Researcher: The target is bacterial uL10, a protein of the large ribosomal subunit. Its sequence is: MNRLQKEQQISYLKNVVDEAPSLVFIDFSGVNVEEVTKIRDEFRAANCEYKVIKNTLLSKVVKDTRAEVVDKLLFGPIAIAFSREEPSVAARIALKQAKDFKNFTIRGGYIEGKLLDEDGVQSLSKLPSKDELRSTLLATMLAVPQGMLRLMLAAPQRMLMVLDAKKRQMEE

The starting design is a 66-residue minibinder: SKKERLKEYKKIFLRLHKKLKNEQYKKNAKKVFNALEKEYKKSPNTGVMEIYFDVFFGVLEELASQ

Predicted structure:
């Protein structure tokens, strides 16, 4: 990669880090060429970008920014997946692909200065759109039953409710 | 830190809550904030929960401004 190509990629990565609502970090070690083609096609169909990155370039881009925390994820072969519009779409597609392709694994994510582990990426994938959240919050504030607030928070609560039901069943 | 971040969110909430004119909105906004705070304390992945706070405060700002 020549100097001009590196500068262009750094500029692109700066824009991605600044503009994307979230990033998903993917370990694609062992994914073959036919699988990579299908993976890229699915992200493209969902209006998402999927890019294999050079760790040293992204590390340079995030240095001295709030995104510097992602440096902990920048080892080995890694790709980033993101939507420029919604924070949840790339996470949803990546989780589907992790089920379909054994060697496609989610290393983590990044949102608003914070790292996400795989459970955090799962929660991100279930996040309603900002317009849906806004509508639900407005409806809740107009004296809608507590159940609607619980549905809005379903992503963080769902695993706990399943474990509690199984625990009670086993004890009785 | 989680405690420091929640302290900031509580300050923002109290400032906006005072400005709400509708008593039903004030009551229900407090319920929403308490639910978000409870979930934030439980969550290992605070970054996702912070989106909920950001959208919530945006709604409160709009309602407070008329």
């Amino acid at each position: 990669m020549n100097r001009l190509q590196k500068e262009q990629q750094i500029s692109y990565l700066k824009n991605v880090v600044d503009e994307a609502p979230s990033l998903v970090f993917i370990d694609f070690s062992g994914v073959n060429v036919e699988e990579v083609t299908k993976i890229r096609d699915e992200f493209r169909a969902a209006n998402c970008e999927y890019k294999v990155i050079k760790n040293t370039l992204l590390s340079k881009v995030v240095k001295d920014t709030r995104a510097e925390v992602v440096d902990k994820l920048l080892f080995g072969p890694i790709a980033i997946a993101f939507s420029r519009e919604e924070p949840s779409v790339a996470a949803r597609i990546a989780l589907k692909q992790a089920k379909d392709f054994k060697n496609f694994t989610i290393r983590g994510g990044y949102i608003e200065g914070k790292l996400l582990d795989e459970d955090g990426v799962q929660s991100l994938s279930k996040l309603p759109s900002k317009d849906e959240l806004r509508s639900t919050l407005l409806a809740t504030m107009l004296a809608v039953p507590q159940g609607m607030l619980r549905l809005m928070l379903a992503a963080p609560q769902r695993m706990l409710m399943v474990l509690d039901a199984k625990k009670r069943q086993m004890e009785e | 830190s989680k405690k420091e971040r929640l302290k900031e969110y509580k300050k923002i909430f109290l400032r906006l809550h005072k400005k709400l004119k509708n008593e039903q909105y004030k009551k229900n906004a407090k319920k929403v904030f308490n639910a978000l705070e409870k979930e934030y304390k439980k969550s290992p992945n605070t970054g996702v929960m912070e989106i909920y706070f950001d959208v919530f405060f945006g709604v409160l700002e709009e309602l407070a401004s008329q």

What site does it cover?

Modeller: A mostly helical, hydrophobic surface that includes the target's L133, L137, L138, M141 and L153, with the charged R134 alongside. The binder meets it with its second and third helices. All structures and effects on binding here are a prediction model's plausible guesses, not measurements.

Researcher: The binder's T46, at the start of helix 3, only grazes the target's K114. Does T46P strengthen or weaken the complex?

Modeller: It is predicted to do neither, so the starting design remains the running best. P46 makes no lasting target contact. Proline is often tolerated in a helix's first turn, which may be why it costs nothing.

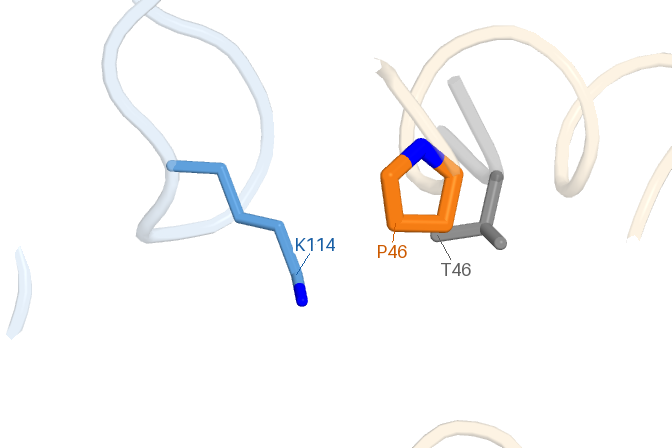
T46P near the target's K114, with the old side chain gray, the new one orange and target residues blue. The close-ups each come from a single predicted structure, whose polar contacts are dashed; the text goes by what most predictions agree on, which may be fewer bonds.

Researcher: Farther along helix 3, E62 forms a salt bridge with the target's R134. What happens to binding with E62I?

Modeller: It probably deteriorates, and E62 stays. The design has no reliable pose, but isoleucine cannot pair with arginine's charge, so the missing salt bridge is a likely cause.

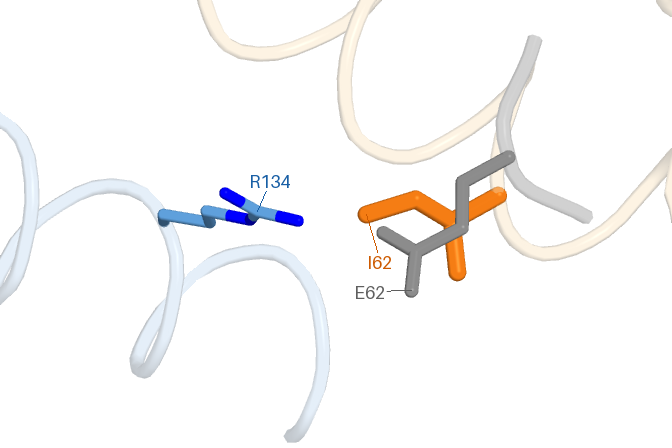
E62I beside the target's R134.

Researcher: Say E62Y replaces that same salt-bridging glutamate. Gain, loss, or no real change?

Modeller: A predicted loss, again with an uncertain pose. Tyrosine can hydrogen bond but is neutral, so both substitutions suggest that the negative charge matters here.

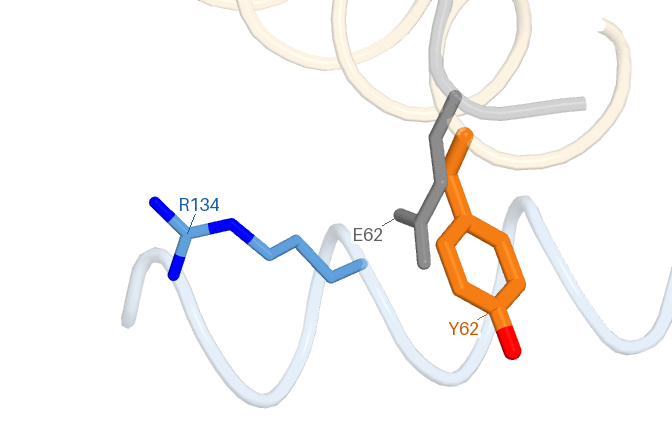
E62Y beside the target's R134.

Researcher: V48, early in helix 3, rests against the target's L116, S123 and L124. Does V48I retain, exceed or fall short of the running best's binding?

Modeller: It retains it in the prediction and is not carried forward. I48 touches the target's I111, S123 and L124. Elsewhere, binder N45 leaves target G120, and binder E50 loses its salt bridge to target K114 and sits near the like-charged E112. The contacts seem to rearrange without net benefit.

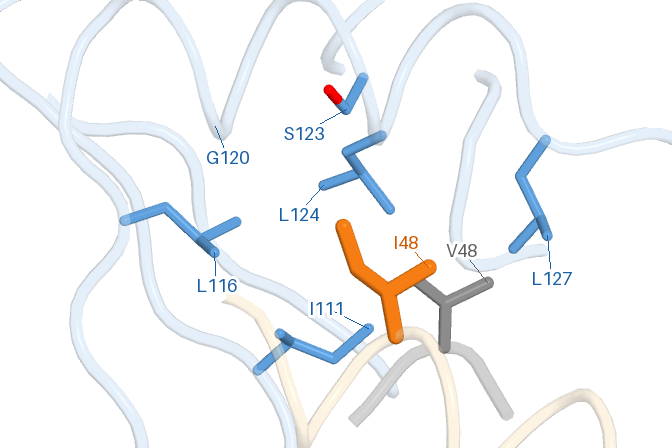
V48I among the target's I111, L116, S123 and L124.

Researcher: I51 in helix 3 lies against the target's P87, I111 and L127. How does I51M fare?

Modeller: It is predicted to fare better and becomes the running best. M51 touches the target's P87 and K130, and the pose shifts. Binder P44 reaches target L160, and the backbone at binder T46 and G47 hydrogen bonds to target E112, while binder N45 and V48 shed some contacts. Flexible, unbranched methionine may let the helix settle differently.

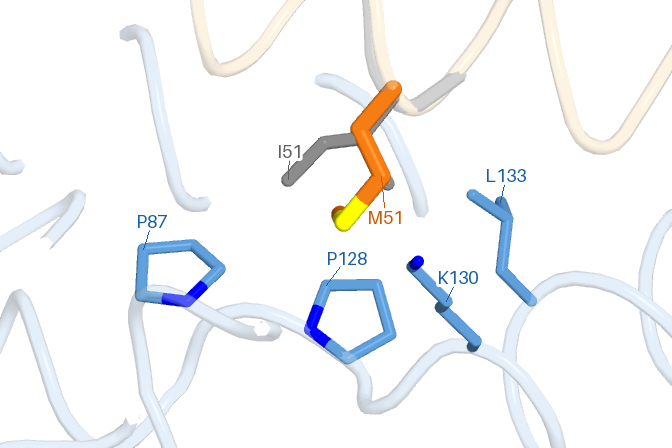
I51M near the target's P87 and K130, with the old binder laid onto the new pose.

Researcher: N28 in helix 2 touches the target's M141 and hydrogen bonds to the backbone of M141 and A143. Does the N28Y design hold on more tightly?

Modeller: Seemingly not; its predicted grip loosens greatly, and N28 stays. No trustworthy pose emerges. A bulky ring presumably cannot reproduce the small amide's close bonds to the target backbone.

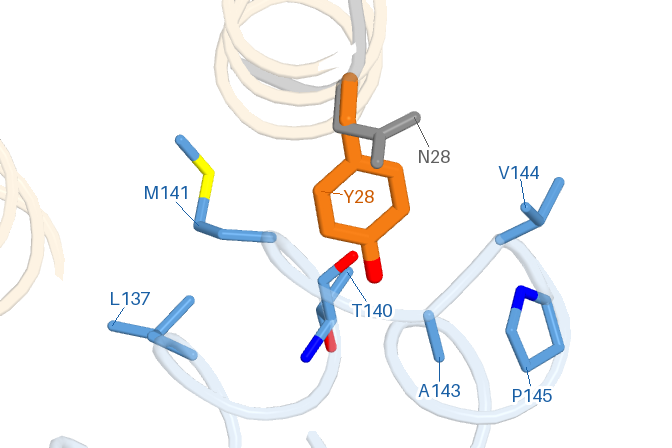
N28Y laid onto the earlier design's pose, near the target's T140, M141 and A143.

Researcher: V59 in helix 3 sits against the target's R134 and L138. Does V59Y strengthen or weaken the complex?

Modeller: It weakens it severely in the prediction, so valine remains. The pose is too uncertain to assign contacts, but tyrosine may simply be too large for the space.

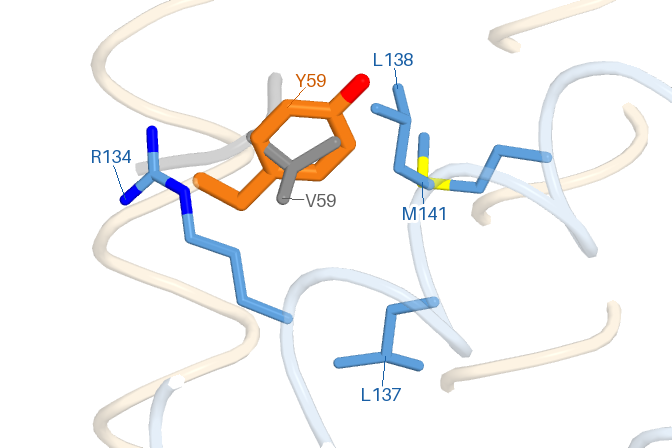
V59Y near the target's R134 and L138.

Researcher: N45, in the loop before helix 3, only brushes the target's I111, E112 and M159. What happens to binding with N45L?

Modeller: It is predicted to improve, and N45L joins I51M in the running best. L45 nestles against the target's M159 and L163. Leucine likely covers a hydrophobic patch that polar asparagine leaves mostly unused.

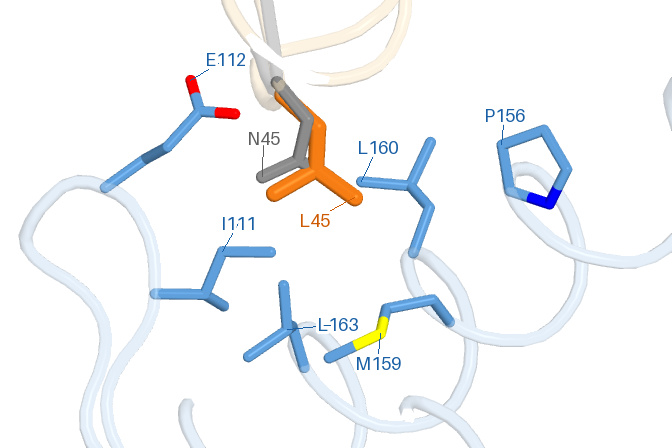
N45L near the target's E112, M159 and L163.

Researcher: V55, midway along helix 3, contacts the target's K130, L133, R134 and L137. Say the binder carries V55Y. Gain, loss, or no real change?

Modeller: A large predicted loss, so V55 stays. Y55 keeps only the target's K130 and L133, and binder M51 loses its contact with K130. The ring apparently cannot enter the space that valine fills.

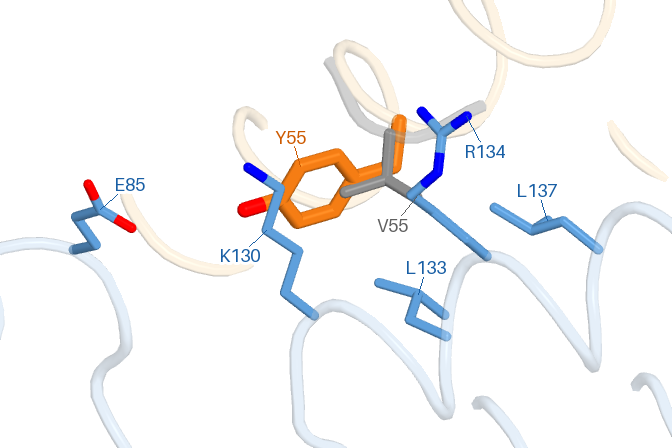
V55Y among the target's K130, L133, R134 and L137.

Researcher: A29 in helix 2 leans on the target's M141. Does A29G retain, exceed or fall short of the running best's binding?

Modeller: It exceeds it in the prediction and is carried forward with I51M and N45L. G29 hardly reaches the target's M141, so the contacts do not explain the gain.

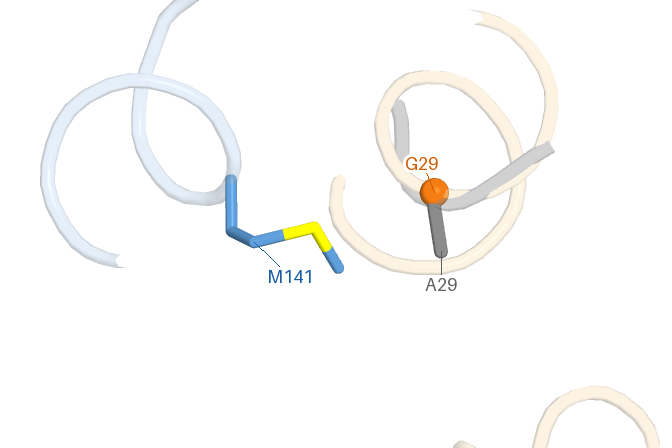
A29G beside the target's M141.

Researcher: The binder's M51 touches the target's P87 and K130. How does M51F fare against the running best?

Modeller: About equally, as modelled, so methionine stays. F51 keeps both partners and adds the target's E86 and L133. Binder L45 gains target L160, while binder V55 loses target K130. There seems to be room for a ring, but no advantage in it.

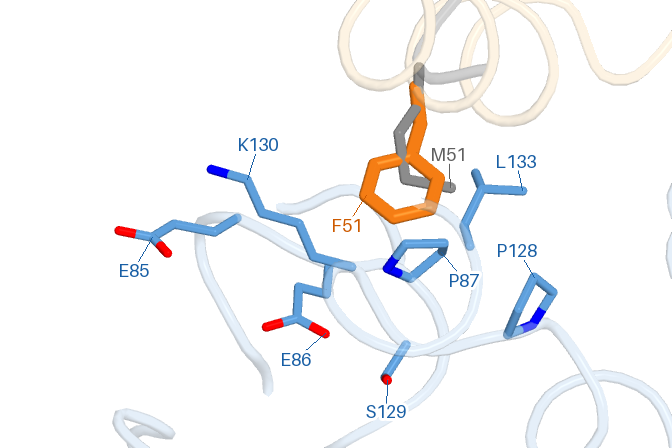
M51F among the target's E86, P87, K130 and L133.

Researcher: L60 in helix 3 also meets the target, at M141. Does the L60I design hold on more tightly?

Modeller: Seemingly not; its predicted grip stays similar, and leucine remains. I60 only skims the target's M141, which suggests that this particular contact contributes little.

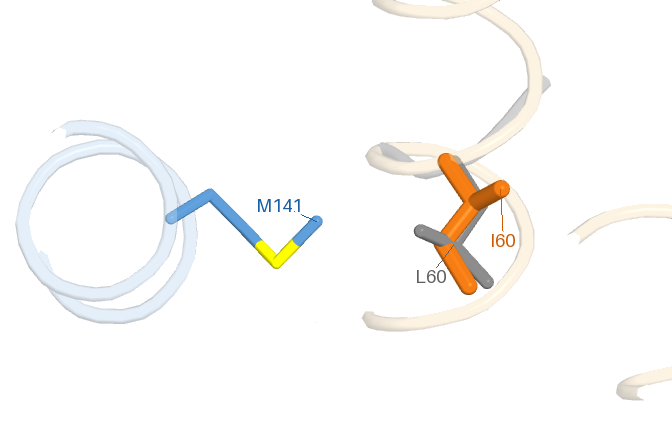
L60I beside the target's M141.

Researcher: In the running best, loop residue L45 contacts the target's E112, M159 and L163. Does L45P strengthen or weaken the complex?

Modeller: It is expected to weaken it, so L45 stays. P45 touches the target's I111 and L163. Binder V48 loses its backbone hydrogen bond to target E112, binder M49 leaves target P156, and binder A35 replaces V32 against target L149. Proline probably reaches less of the patch and constrains the loop.

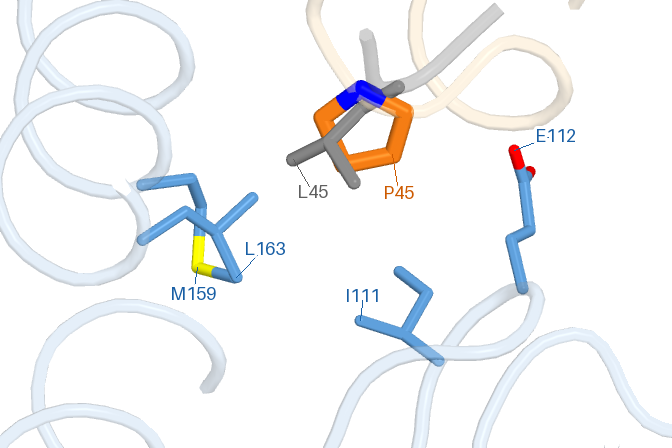
L45P near the target's I111, E112, M159 and L163.

Researcher: The binder's V48 now touches the target's L127, besides making that backbone bond to E112. What happens with V48I in this setting?

Modeller: Predicted binding stays level, and valine is kept. I48 preserves both interactions and adds the target's P87 and I111. As before, the extra carbon seems to fit without helping.

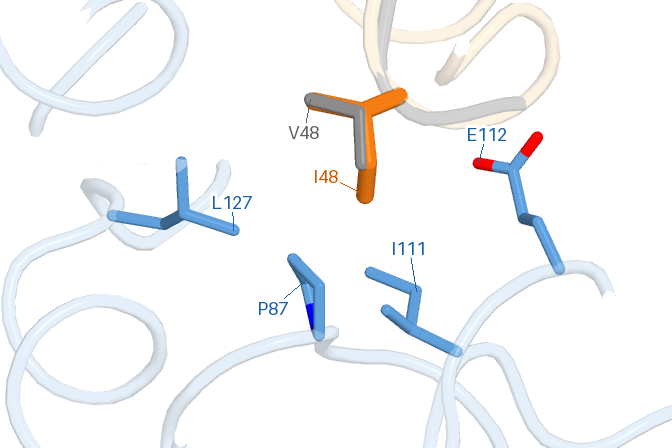
V48I among the target's P87, I111, E112 and L127.

Researcher: The binder's V59 still lies against the target's R134 and L138. Say it takes the mutation V59W. Gain, loss, or no real change?

Modeller: A large predicted loss, leaving the running best unchanged. W59 keeps both partners and even hydrogen bonds to the backbone of R134. However, binder Y25, V32 and L45 lose contact with target M141, L149 and L163, respectively. As with tyrosine, bulk is the likely problem, here disturbing distant parts of the interface.

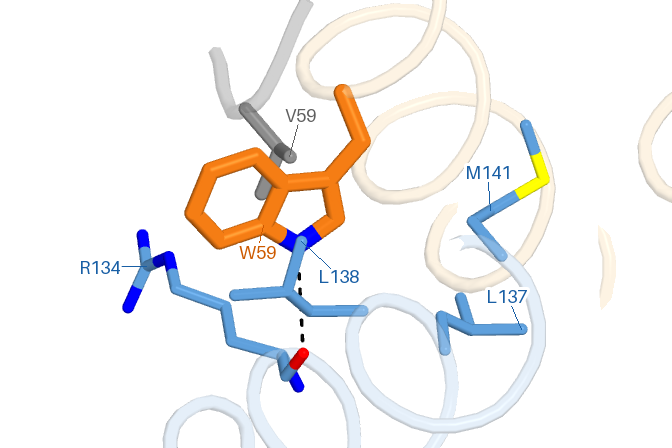
V59W near the target's R134, L138 and M141.

Researcher: Y52 in helix 3 sits among the target's P128, L133, M152, L153 and P156, and hydrogen bonds to the backbone of M152. Does Y52F retain, exceed or fall short of the running best's binding?

Modeller: It is predicted to retain it, and tyrosine stays. F52 loses the hydrogen bond but keeps the same neighbours, and binder A35 gains target L149. The ring appears to matter more than its hydroxyl.

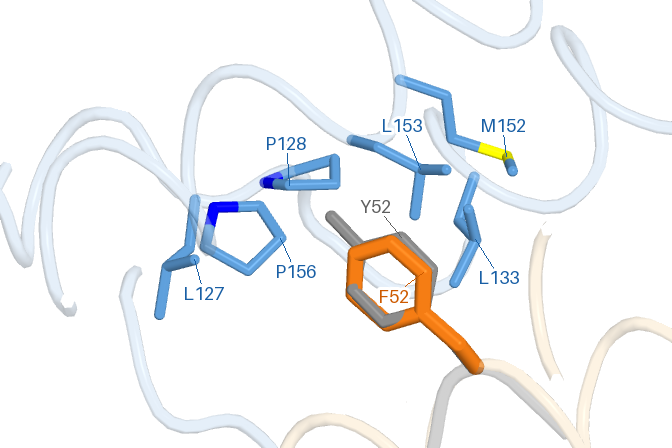
Y52F among the target's P128, L133, M152, L153 and P156.

Researcher: L45N would restore the binder's original asparagine where leucine touches the target's E112, M159 and L163. How does that design fare?

Modeller: Far worse in the prediction, so leucine is kept. N45 makes only glancing contact with those residues and the target's I111. This supports the inference that the loop needs a hydrophobic side chain with enough reach.

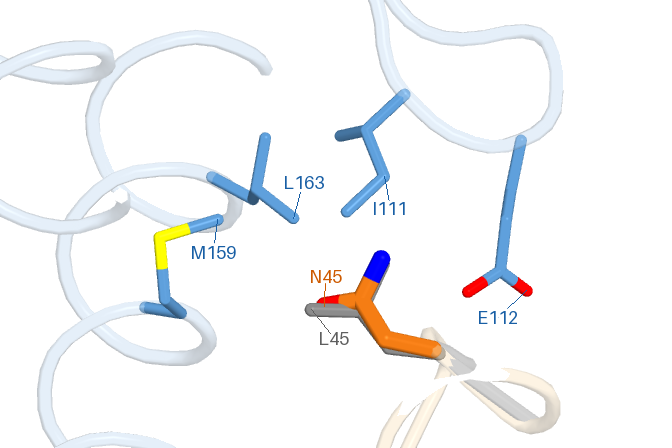
L45N near the target's I111, E112, M159 and L163.

Researcher: Which design is best overall?

Modeller: The one carrying A29G, N45L and I51M. It is predicted to bind far better than the starting design, with a confidently modelled interface. Its sequence is: SKKERLKEYKKIFLRLHKKLKNEQYKKNGKKVFNALEKEYKKSPLTGVMEMYFDVFFGVLEELASQ

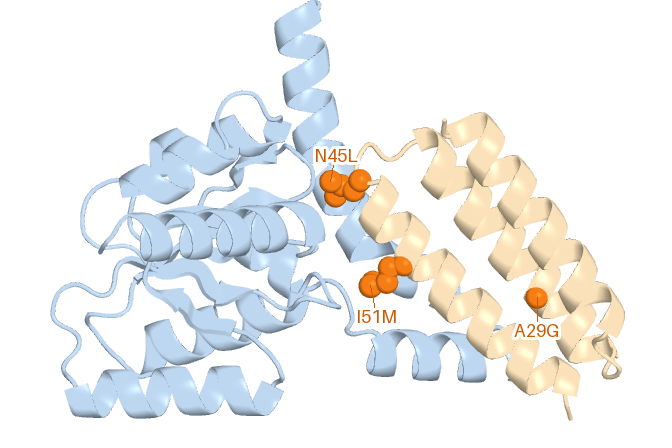
The whole final complex, with the target pale blue, the binder pale orange and the side chains that differ from the start as orange spheres.

Researcher: What does this target want from a binder?

Modeller: The predictions favor a closely fitted hydrophobic face on helix 3, with compact valines at 55 and 59 against the target's helix around R134 and an aromatic ring at 52. At binder position 51, methionine does better than isoleucine, and phenylalanine about matches methionine. In the loop, they favor leucine at 45, reaching the target's M159 and L163. Glycine is preferred to alanine at binder position 29, for unclear reasons.

They also favor two polar anchors on the binder: N28 for the target backbone near M141, and negatively charged E62 for the target's R134. T46P, V48I and L60I make little predicted difference. What to avoid in the binder is a large aromatic at 28, 55 or 59, a neutral replacement for E62, and asparagine or proline at 45.